# Mutating a minibinder against a bacterial OmpA-like domain

The target, a bacterial OmpA-like domain-containing protein: MSALQALKDQAEFAKQTVAIAPIKTRGNVSLEGDALLSKDIRFFFEPNSSVLDQAAAQNQGYLDTIKGFLQVSPGSVVLLRGHVDNARVPEFEQQGGQALVRSMALNAMALSRQRAEAVRDALLKKFPGLAKDRIELVGRGWEEPAGTDSDQNRRVEVQWFTLE

The starting design, an 82-residue minibinder: DDDDDDDDEIASAILYFKNGSSWKILAIIEITWIGGFAIITAFLIRNGKITSLEESGVPEDEEELEEFLEEFLEALEELIEQ

This is the structural model for those sequences.
């Protein structure tokens, strides 16, 4: 039984008014005018770094785009998703088994969140009028690779919600 | 050694709530399973604000996982009712 099915079963037991729909990848979902949208916005990072290159024109353009999402309506919010590459996981397992893999996975969760924090901080610095409670963060560690290219996996992505 | 949690992609889900005659997006739920460690986060979205609830634990079998998730949903329900 998957964790998603267990959560669905518990929701049905506790609440008859709740439904759960899985998101297997970066999908778009629309229901009754509400929408969850994944945008192809990716901020890239050097290994073991959460420093955002704020001088890069592409990164500045992406910050402008996120502000634009938030201006679509007062109900718009964003979720910044941080990621870390998984290239060294087999090495960790060989070097220290599951104990080392677990330790490094927890470090990856922290770094991925720190990367999302760097993007949020840059966004708020550039646009100080944005309300902080319209932006949230999630660190995904190495659980959601974009592919096999580590450079592409060291990233922050954006999900945008419009509730109307 | 079950295959359910160790081999799965990270589960992400949209939680919908029936409001009158329609279903509305209520939360985004993220579930992560790392080496026996479970992390579950809900991002509650309402009134142009996004807030989070996060819990972690070490459920050793399906029954403990179900209890962990039930407790999480109860906490989420309390947050929603505020």
């Amino acid at each position: 039984m998957s964790a998603l099915q267990a959560l669905k079963d518990q929701a049905e037991f506790a609440k008859q008014t709740v439904a759960i729909a899985p998101i297997k990848t970066r999908g778009n979902v629309s229901l009754e005018g509400d929408a969850l949208l994944s945008k192809d916005i990716r901020f890239f990072f050097e290994p073991n770094s959460s420093v955002l290159d704020q001088a890069a024109a592409q990164n500045q353009g992406y910050l402008d785009t996120i502000k634009g999402f938030l201006q679509v309506s007062p109900g718009s919010v964003v979720l910044l998703r941080g990621h870390v590459d998984n290239a060294r996981v087999p090495e960790f397992e060989q070097q220290g088994g599951q104990a080392l893999v677990r330790s490094m996975a927890l470090n990856a969760m922290a770094l991925s969140r720190q990367r999302a924090e760097a993007v949020r901080d840059a966004l708020l610095k550039k646009f100080p009028g944005l309300a902080k409670d319209r932006i949230e963060l999630v660190g995904r560690g190495w659980e959601e690779p974009a592919g096999t290219d580590s450079d592409q996996n060291r990233r922050v992505e954006v999900q945008w919600f419009t509730l109307e | 050694d079950d295959d359910d949690d160790d081999d799965d992609e990270i589960a992400s889900a949209i939680l919908y709530f029936k409001n009158g005659s329609s279903w509305k997006i209520l939360a985004i739920i993220e579930i992560t399973w790392i080496g026996g460690f479970a992390i579950i986060t809900a991002f509650l979205i309402r009134n142009g604000k996004i807030t989070s609830l996060e819990e972690s634990g070490v459920p050793e079998d399906e029954e403990e996982l179900e209890e962990f998730l039930e407790e999480f949903l109860e906490a989420l329900e309390e947050l929603i009712e505020q």

The site spans the target's strands and neighboring helices and loops. It offers hydrophobic side chains, including Leu7, Leu79, Leu106 and Phe161, alongside charged ones such as Arg81, Asp133 and Arg140.

None of these binders has been made or tested; all structures and outcomes are predictions. Each step mutates the working design, the best binder so far, and is compared with it.

## Step 1: Glu30Ala

Q: What happens when the binder's first strand gives up a negative charge?

A: Predicted binding is greatly reduced. Glu30 forms salt bridges with target Arg81 and Arg140, and with alanine no reliable pose emerges. Those bridges probably outweigh any repulsion from nearby target Glu144.

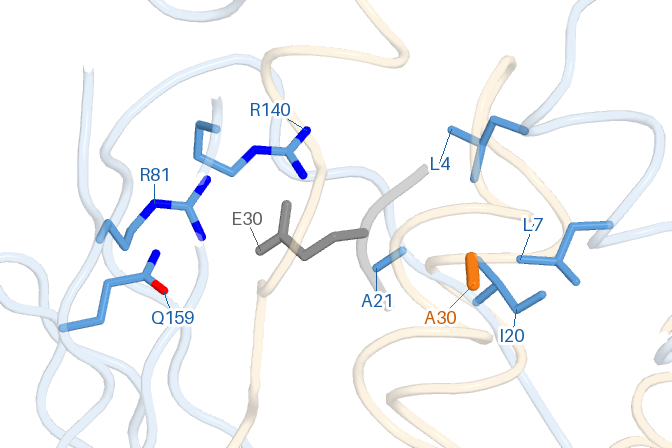
Glu30Ala, with the old side chain gray, the new one orange, and target residues including Arg81 and Arg140 blue. In every panel, a dashed line is a polar contact in that particular model; a bond that most other predictions lack is treated as absent in the text.

## Step 2: Glu9Ser + Phe43Ala

Q: How do smaller side chains fare in a loop and the second strand?

A: The pair is far inferior by the score, and its placement is uncertain. Glu9 has no steady contact, whereas Phe43 covers target Leu79, Glu136, Leu137 and Val138. Losing the ring is the likelier cause, though neither mutation is isolated.

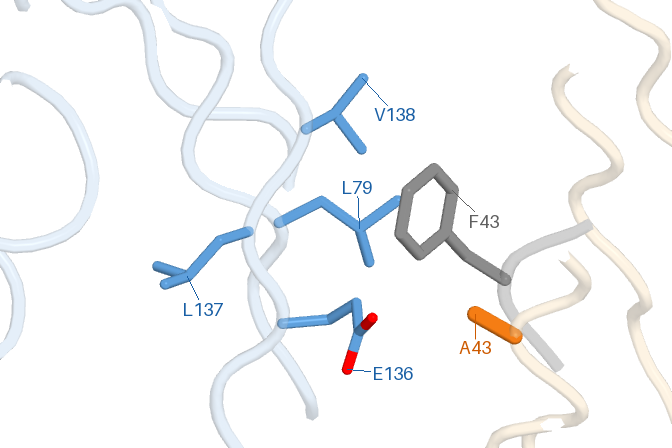
Phe43Ala beside target Leu79, Glu136, Leu137 and Val138.

## Step 3: Ile45Lys

Q: What does a positive charge do on the second strand?

A: It is predicted to be very harmful. Ile45 rests against target Phe161 and Leu163; the lysine variant has no convincing pose. A charge is probably costly to bury among these hydrophobic groups.

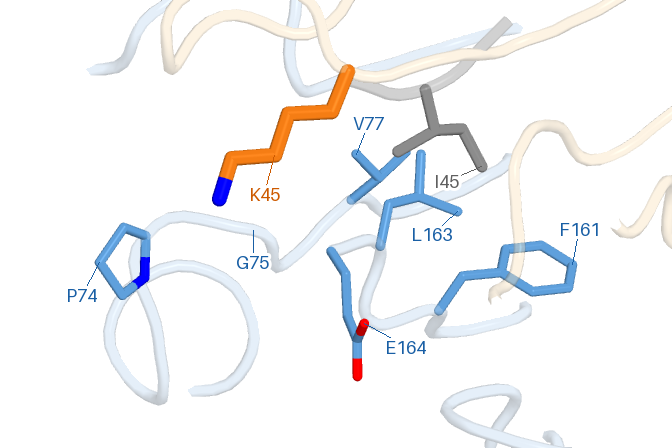
Ile45Lys near target Val77, Phe161 and Leu163.

## Step 4: Phe37Ile

Q: What if a ring on the second strand becomes a branched side chain?

A: Predicted binding is improved, and Phe37Ile enters the working design. Isoleucine keeps the contacts with target Arg102 and Leu106, and binder Ile34 now reaches both too. The smaller side chain may let this target helix sit closer.

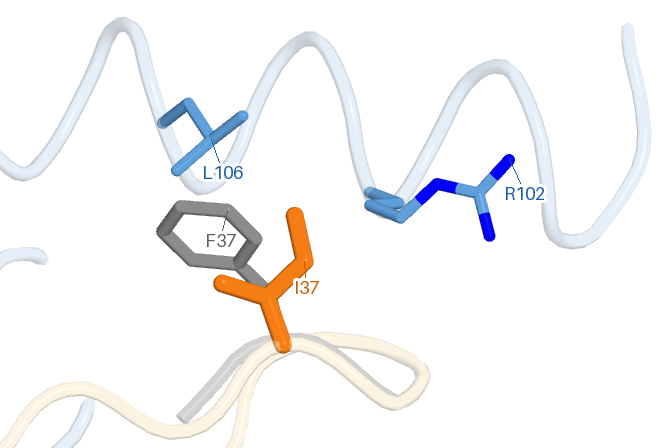
Phe37Ile with target Arg102 and Leu106.

## Step 5: Ile50Leu + Glu70Asp

Q: How do conservative swaps fare in the third strand and the helix?

A: Together they sharply reduce predicted binding, leaving no dependable pose. Ile50 contacts target Val77, Arg134, Ile135 and Glu136 and shares a backbone hydrogen bond with Asp133, while Glu70 meets target Gln10. Either altered branching or shorter reach could be responsible.

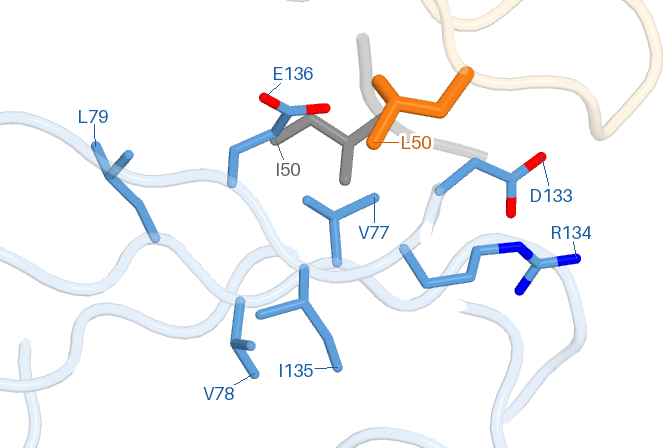
Ile50Leu among target Val77, Asp133, Arg134, Ile135 and Glu136.

## Step 6: Ile50His

Q: What about histidine at that third-strand position?

A: It is far inferior by the score. Isoleucine's packing around target Val77 and Ile135 gives way to an uncertain pose. The spot may need isoleucine's particular nonpolar shape, which would also fit the leucine result.

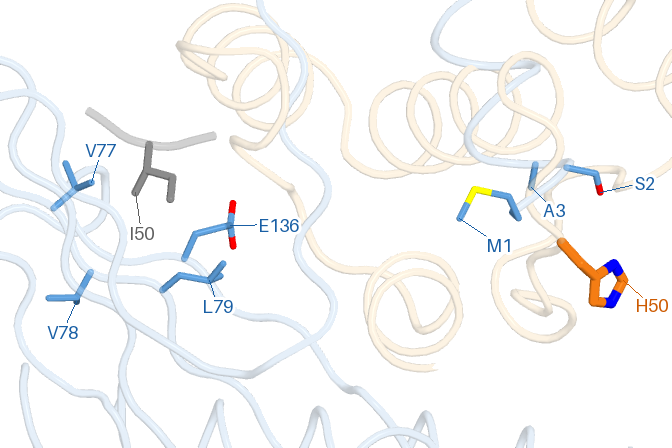
Ile50His near target Val77, Leu79 and Glu136.

## Step 7: Ala27Val + Ile29Val

Q: What comes of enlarging one first-strand residue and trimming another?

A: The pair is predicted to be helpful, and both are carried forward. Position 27 still has no steady contact, and position 29 stays against target Leu7. The binder shifts, giving up contacts with target Ala19, Ala21 and Leu163. These changes do not explain the gain, and neither mutation can be credited alone.

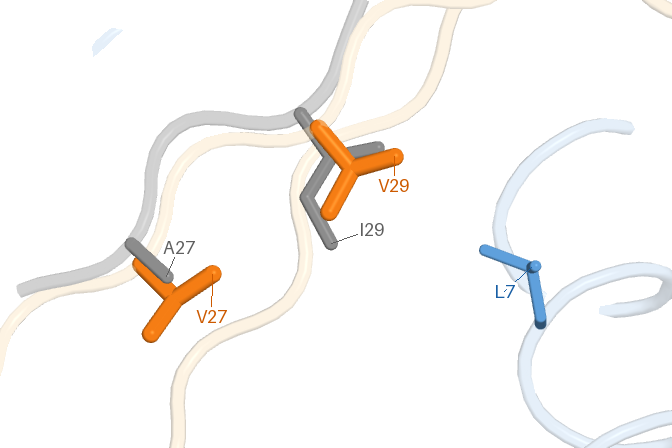
Ala27Val + Ile29Val with target Leu7.

## Step 8: Gly35Ala

Q: What does one added methyl group do in the loop after the first strand?

A: Predicted binding is greatly reduced. Gly35 only grazes target Arg102, yet the variant cannot be placed reliably. The turn may require backbone angles that favor glycine.

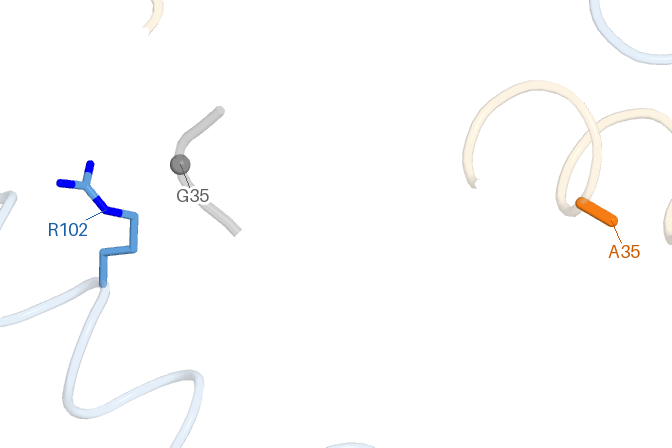
Gly35Ala beside target Arg102.

## Step 9: Tyr16Pro

Q: How does proline fare in the binder's long opening loop?

A: It is predicted to be very harmful. Tyr16 lies against target Ala21, and with proline the pose becomes doubtful. Removing the ring or restricting the backbone could account for this.

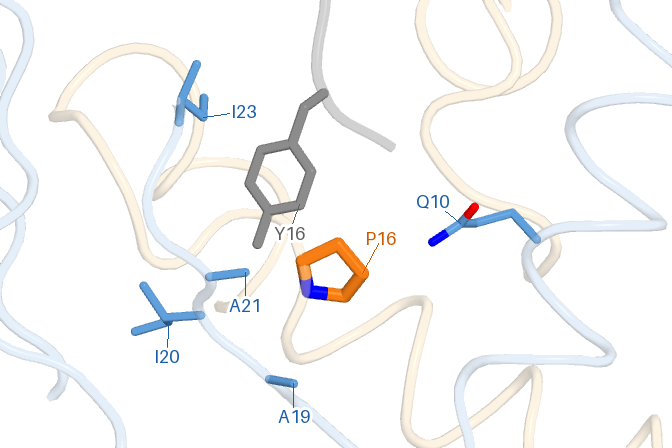
Tyr16Pro near target Ala19, Ile20 and Ala21.

## Step 10: Ile31Leu

Q: What follows from moving a side-chain branch on the first strand?

A: The variant is inferior by the score. Neither residue steadily contacts the target here, so the effect is probably indirect. The pose shifts: binder Ile34 loses target Arg102 and binder Lys24 loses target Leu163, although other contacts form.

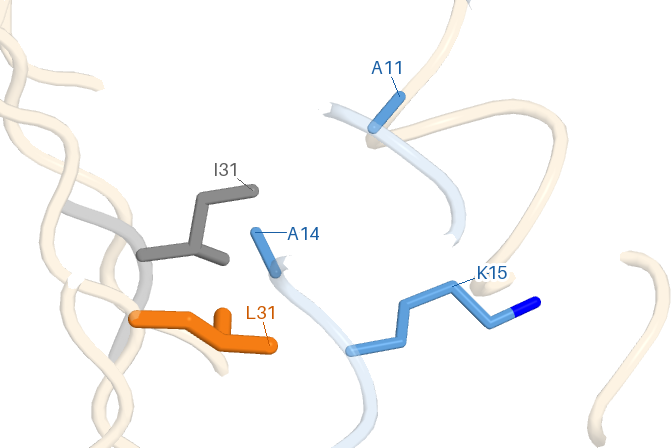
Ile31Leu with target Ala11, Ala14 and Lys15.

## Step 11: Leu26Val

Q: What if a first-strand leucine is shortened?

A: Predicted binding is reduced. Leu26 touches target Leu31 and Phe161; in a shifted pose, valine meets target Leu163 instead. It may lack the reach for the original patch.

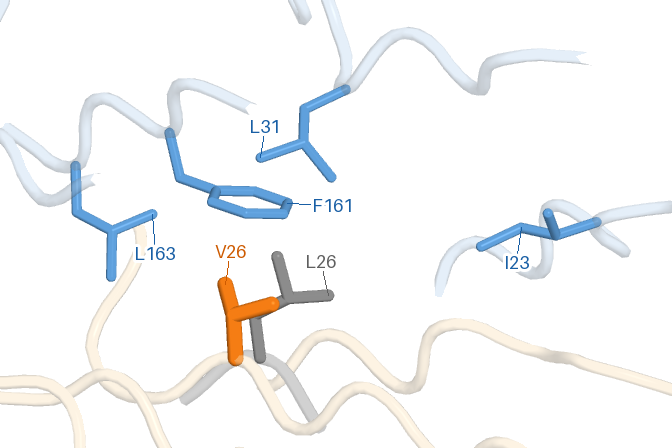
Leu26Val among target Leu31, Phe161 and Leu163.

## Step 12: Asp7Phe + Thr32Leu

Q: How do hydrophobic replacements fare in the opening loop and first strand?

A: They are far inferior by the score, with no trustworthy pose. Asp7 has no steady partner, but Thr32 hydrogen-bonds to target Arg140 and touches target Glu143. Losing that hydroxyl is a plausible but unisolated cause.

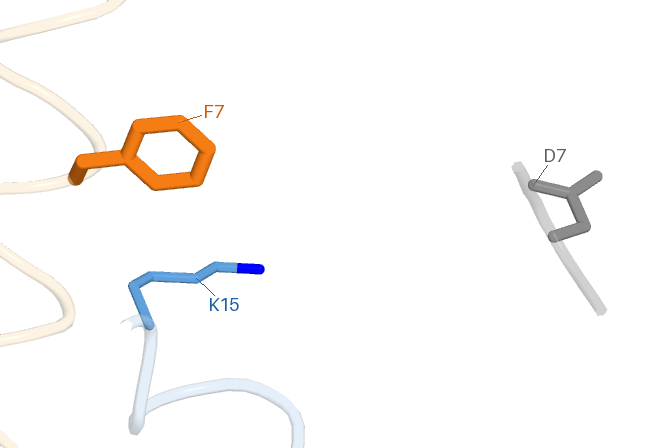
Asp7Phe near target Lys15.

## Step 13: Ala11Val + Trp33Arg

Q: What results from a bulkier loop residue and a first-strand arginine?

A: The combination is predicted to be very harmful. Ala11 brushes target Ala11 and Ala14, and binder Trp33 has no steady contact. After a shift, Val11 makes a backbone hydrogen bond to target Arg140 and Arg33 skims target Glu143. Lost packing against target Leu31 and Leu106, from binder Leu26 and Ile37, may outweigh the gains.

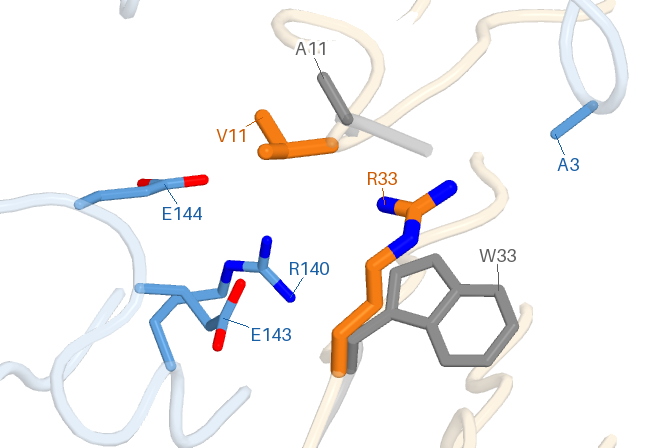
Ala11Val + Trp33Arg with target Arg140, Glu143 and Glu144.

## Step 14: Trp33Arg + Ile34Thr

Q: And if that arginine comes with a neighboring threonine?

A: Predicted binding is sharply reduced, and no clear pose remains. Ile34 sits against target Arg102, Ala105, Leu106 and Met109, a largely nonpolar surface that probably suits threonine poorly. Trp33Arg, common to both pairs, may also contribute.

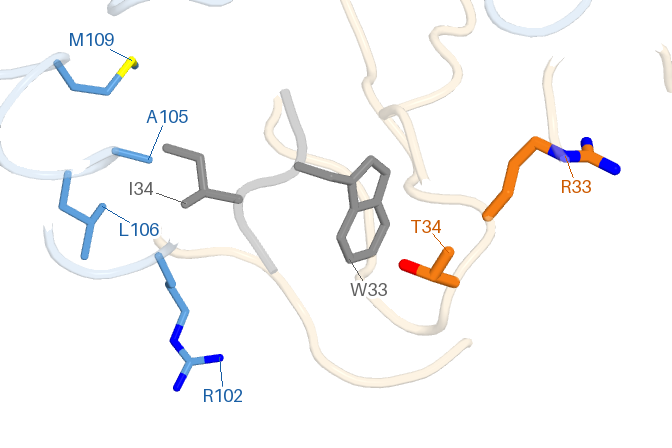
Trp33Arg + Ile34Thr by target Arg102, Ala105, Leu106 and Met109.

## Step 15: Asn19Glu + Thr32Leu

Q: What does a loop glutamate do alongside the first-strand leucine?

A: By the score, this pair is far inferior. Asn19 scarcely meets target Arg26, and the variant's placement is unresolved. Again leucine cannot supply Thr32's side-chain hydrogen bond to target Arg140, which strengthens that suspicion without proving it.

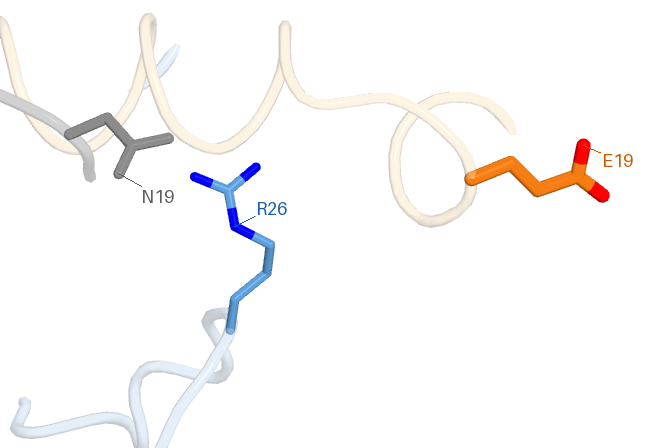
Asn19Glu beside target Arg26.

## Step 16: Asp7Phe + Gly35Ala

Q: How do these two loop mutations behave together?

A: They are predicted to be very harmful. Asp7 lacks a steady contact and Gly35 only brushes target Arg102, but the variant finds no secure pose. Gly35Ala alone does similar damage, so the role of Asp7Phe stays unknown.

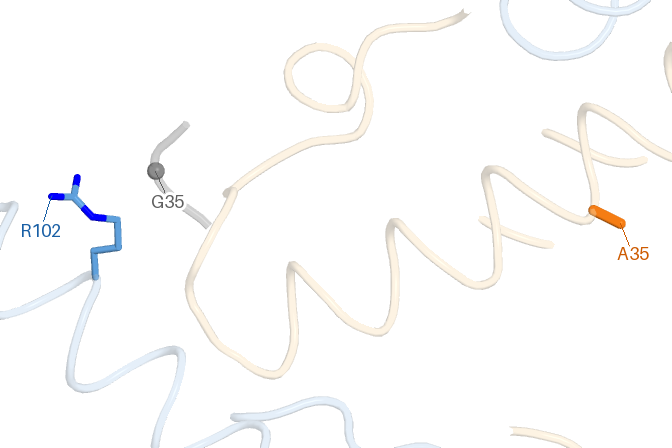
Gly35Ala with target Arg102.

## Step 17: Leu15Asp

Q: What if a leucine in the opening loop becomes acidic?

A: Predicted binding is greatly reduced. Leu15 leans on target Leu7, while the aspartate variant has no reliable placement. A carboxylate prefers water and probably cannot sustain this hydrophobic contact.

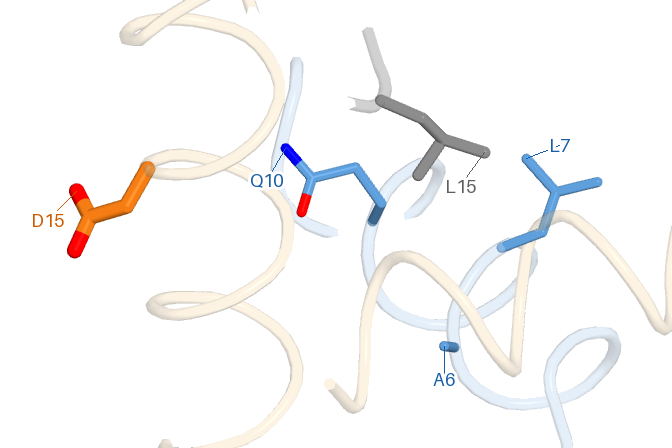
Leu15Asp near target Ala6, Leu7 and Gln10.

## Step 18: Gly48Asn

Q: What does a polar side chain do in the loop before the third strand?

A: It is far inferior by the score. Gly48 lightly touches target Pro74 through Val77, Asp133 and Arg134. Asparagine contacts target Pro74 and hydrogen-bonds to the Gly75 backbone, but the binder shifts, its Lys24 leaving target Leu163 and its Leu26 leaving target Leu31. Making room may cost more than the new contacts return.

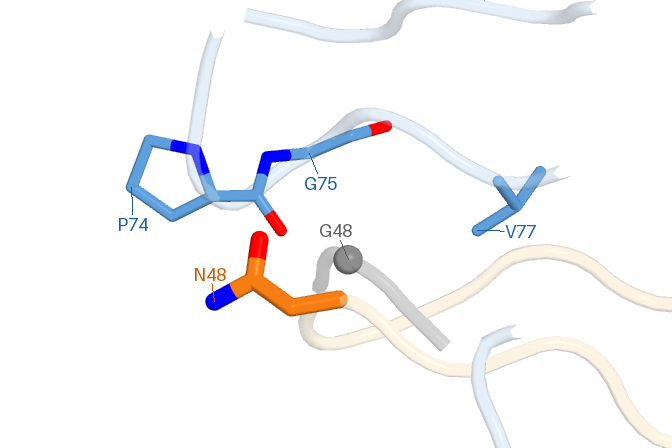
Gly48Asn with target Pro74, Gly75 and Val77.

## The final design

The best design carries Ala27Val + Ile29Val + Phe37Ile. Its predicted binding is greatly improved over the start, and its interface is modelled with confidence.

Its sequence: DDDDDDDDEIASAILYFKNGSSWKILVIVEITWIGGIAIITAFLIRNGKITSLEESGVPEDEEELEEFLEEFLEALEELIEQ

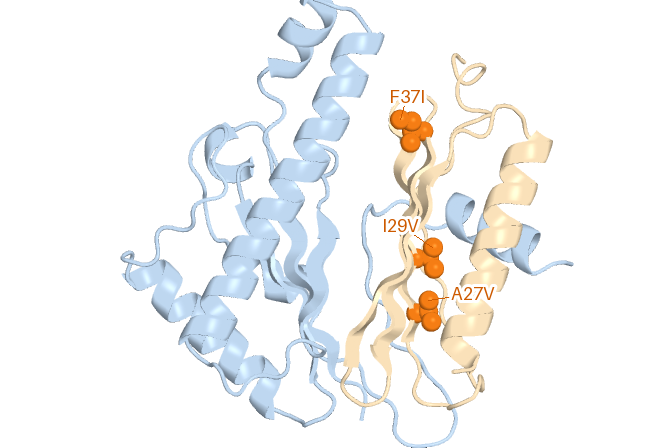
The final complex, with the target pale blue, the binder pale orange, and Ala27Val + Ile29Val + Phe37Ile as orange spheres.

## What this target wants

The predictions favor hydrophobic binder side chains of particular shapes: Leu15 against target Leu7, Leu26 and Ile45 around target Phe161, Ile50 by target Val77, and Ile37 against target Leu106. Paired mutations suggest, less firmly, keeping the ring of Phe43, nonpolar Ile34, and valines at 27 and 29.

Among polar contacts, they favor an acid at binder position 30 facing target Arg81 and Arg140, probably supported by the hydroxyl of binder Thr32.

They disfavor charges at binder positions 15 and 45, histidine at 50, proline at 16, leucine at 31, and the side chains tried in place of Gly35 and Gly48, even when a substitution adds a hydrogen bond.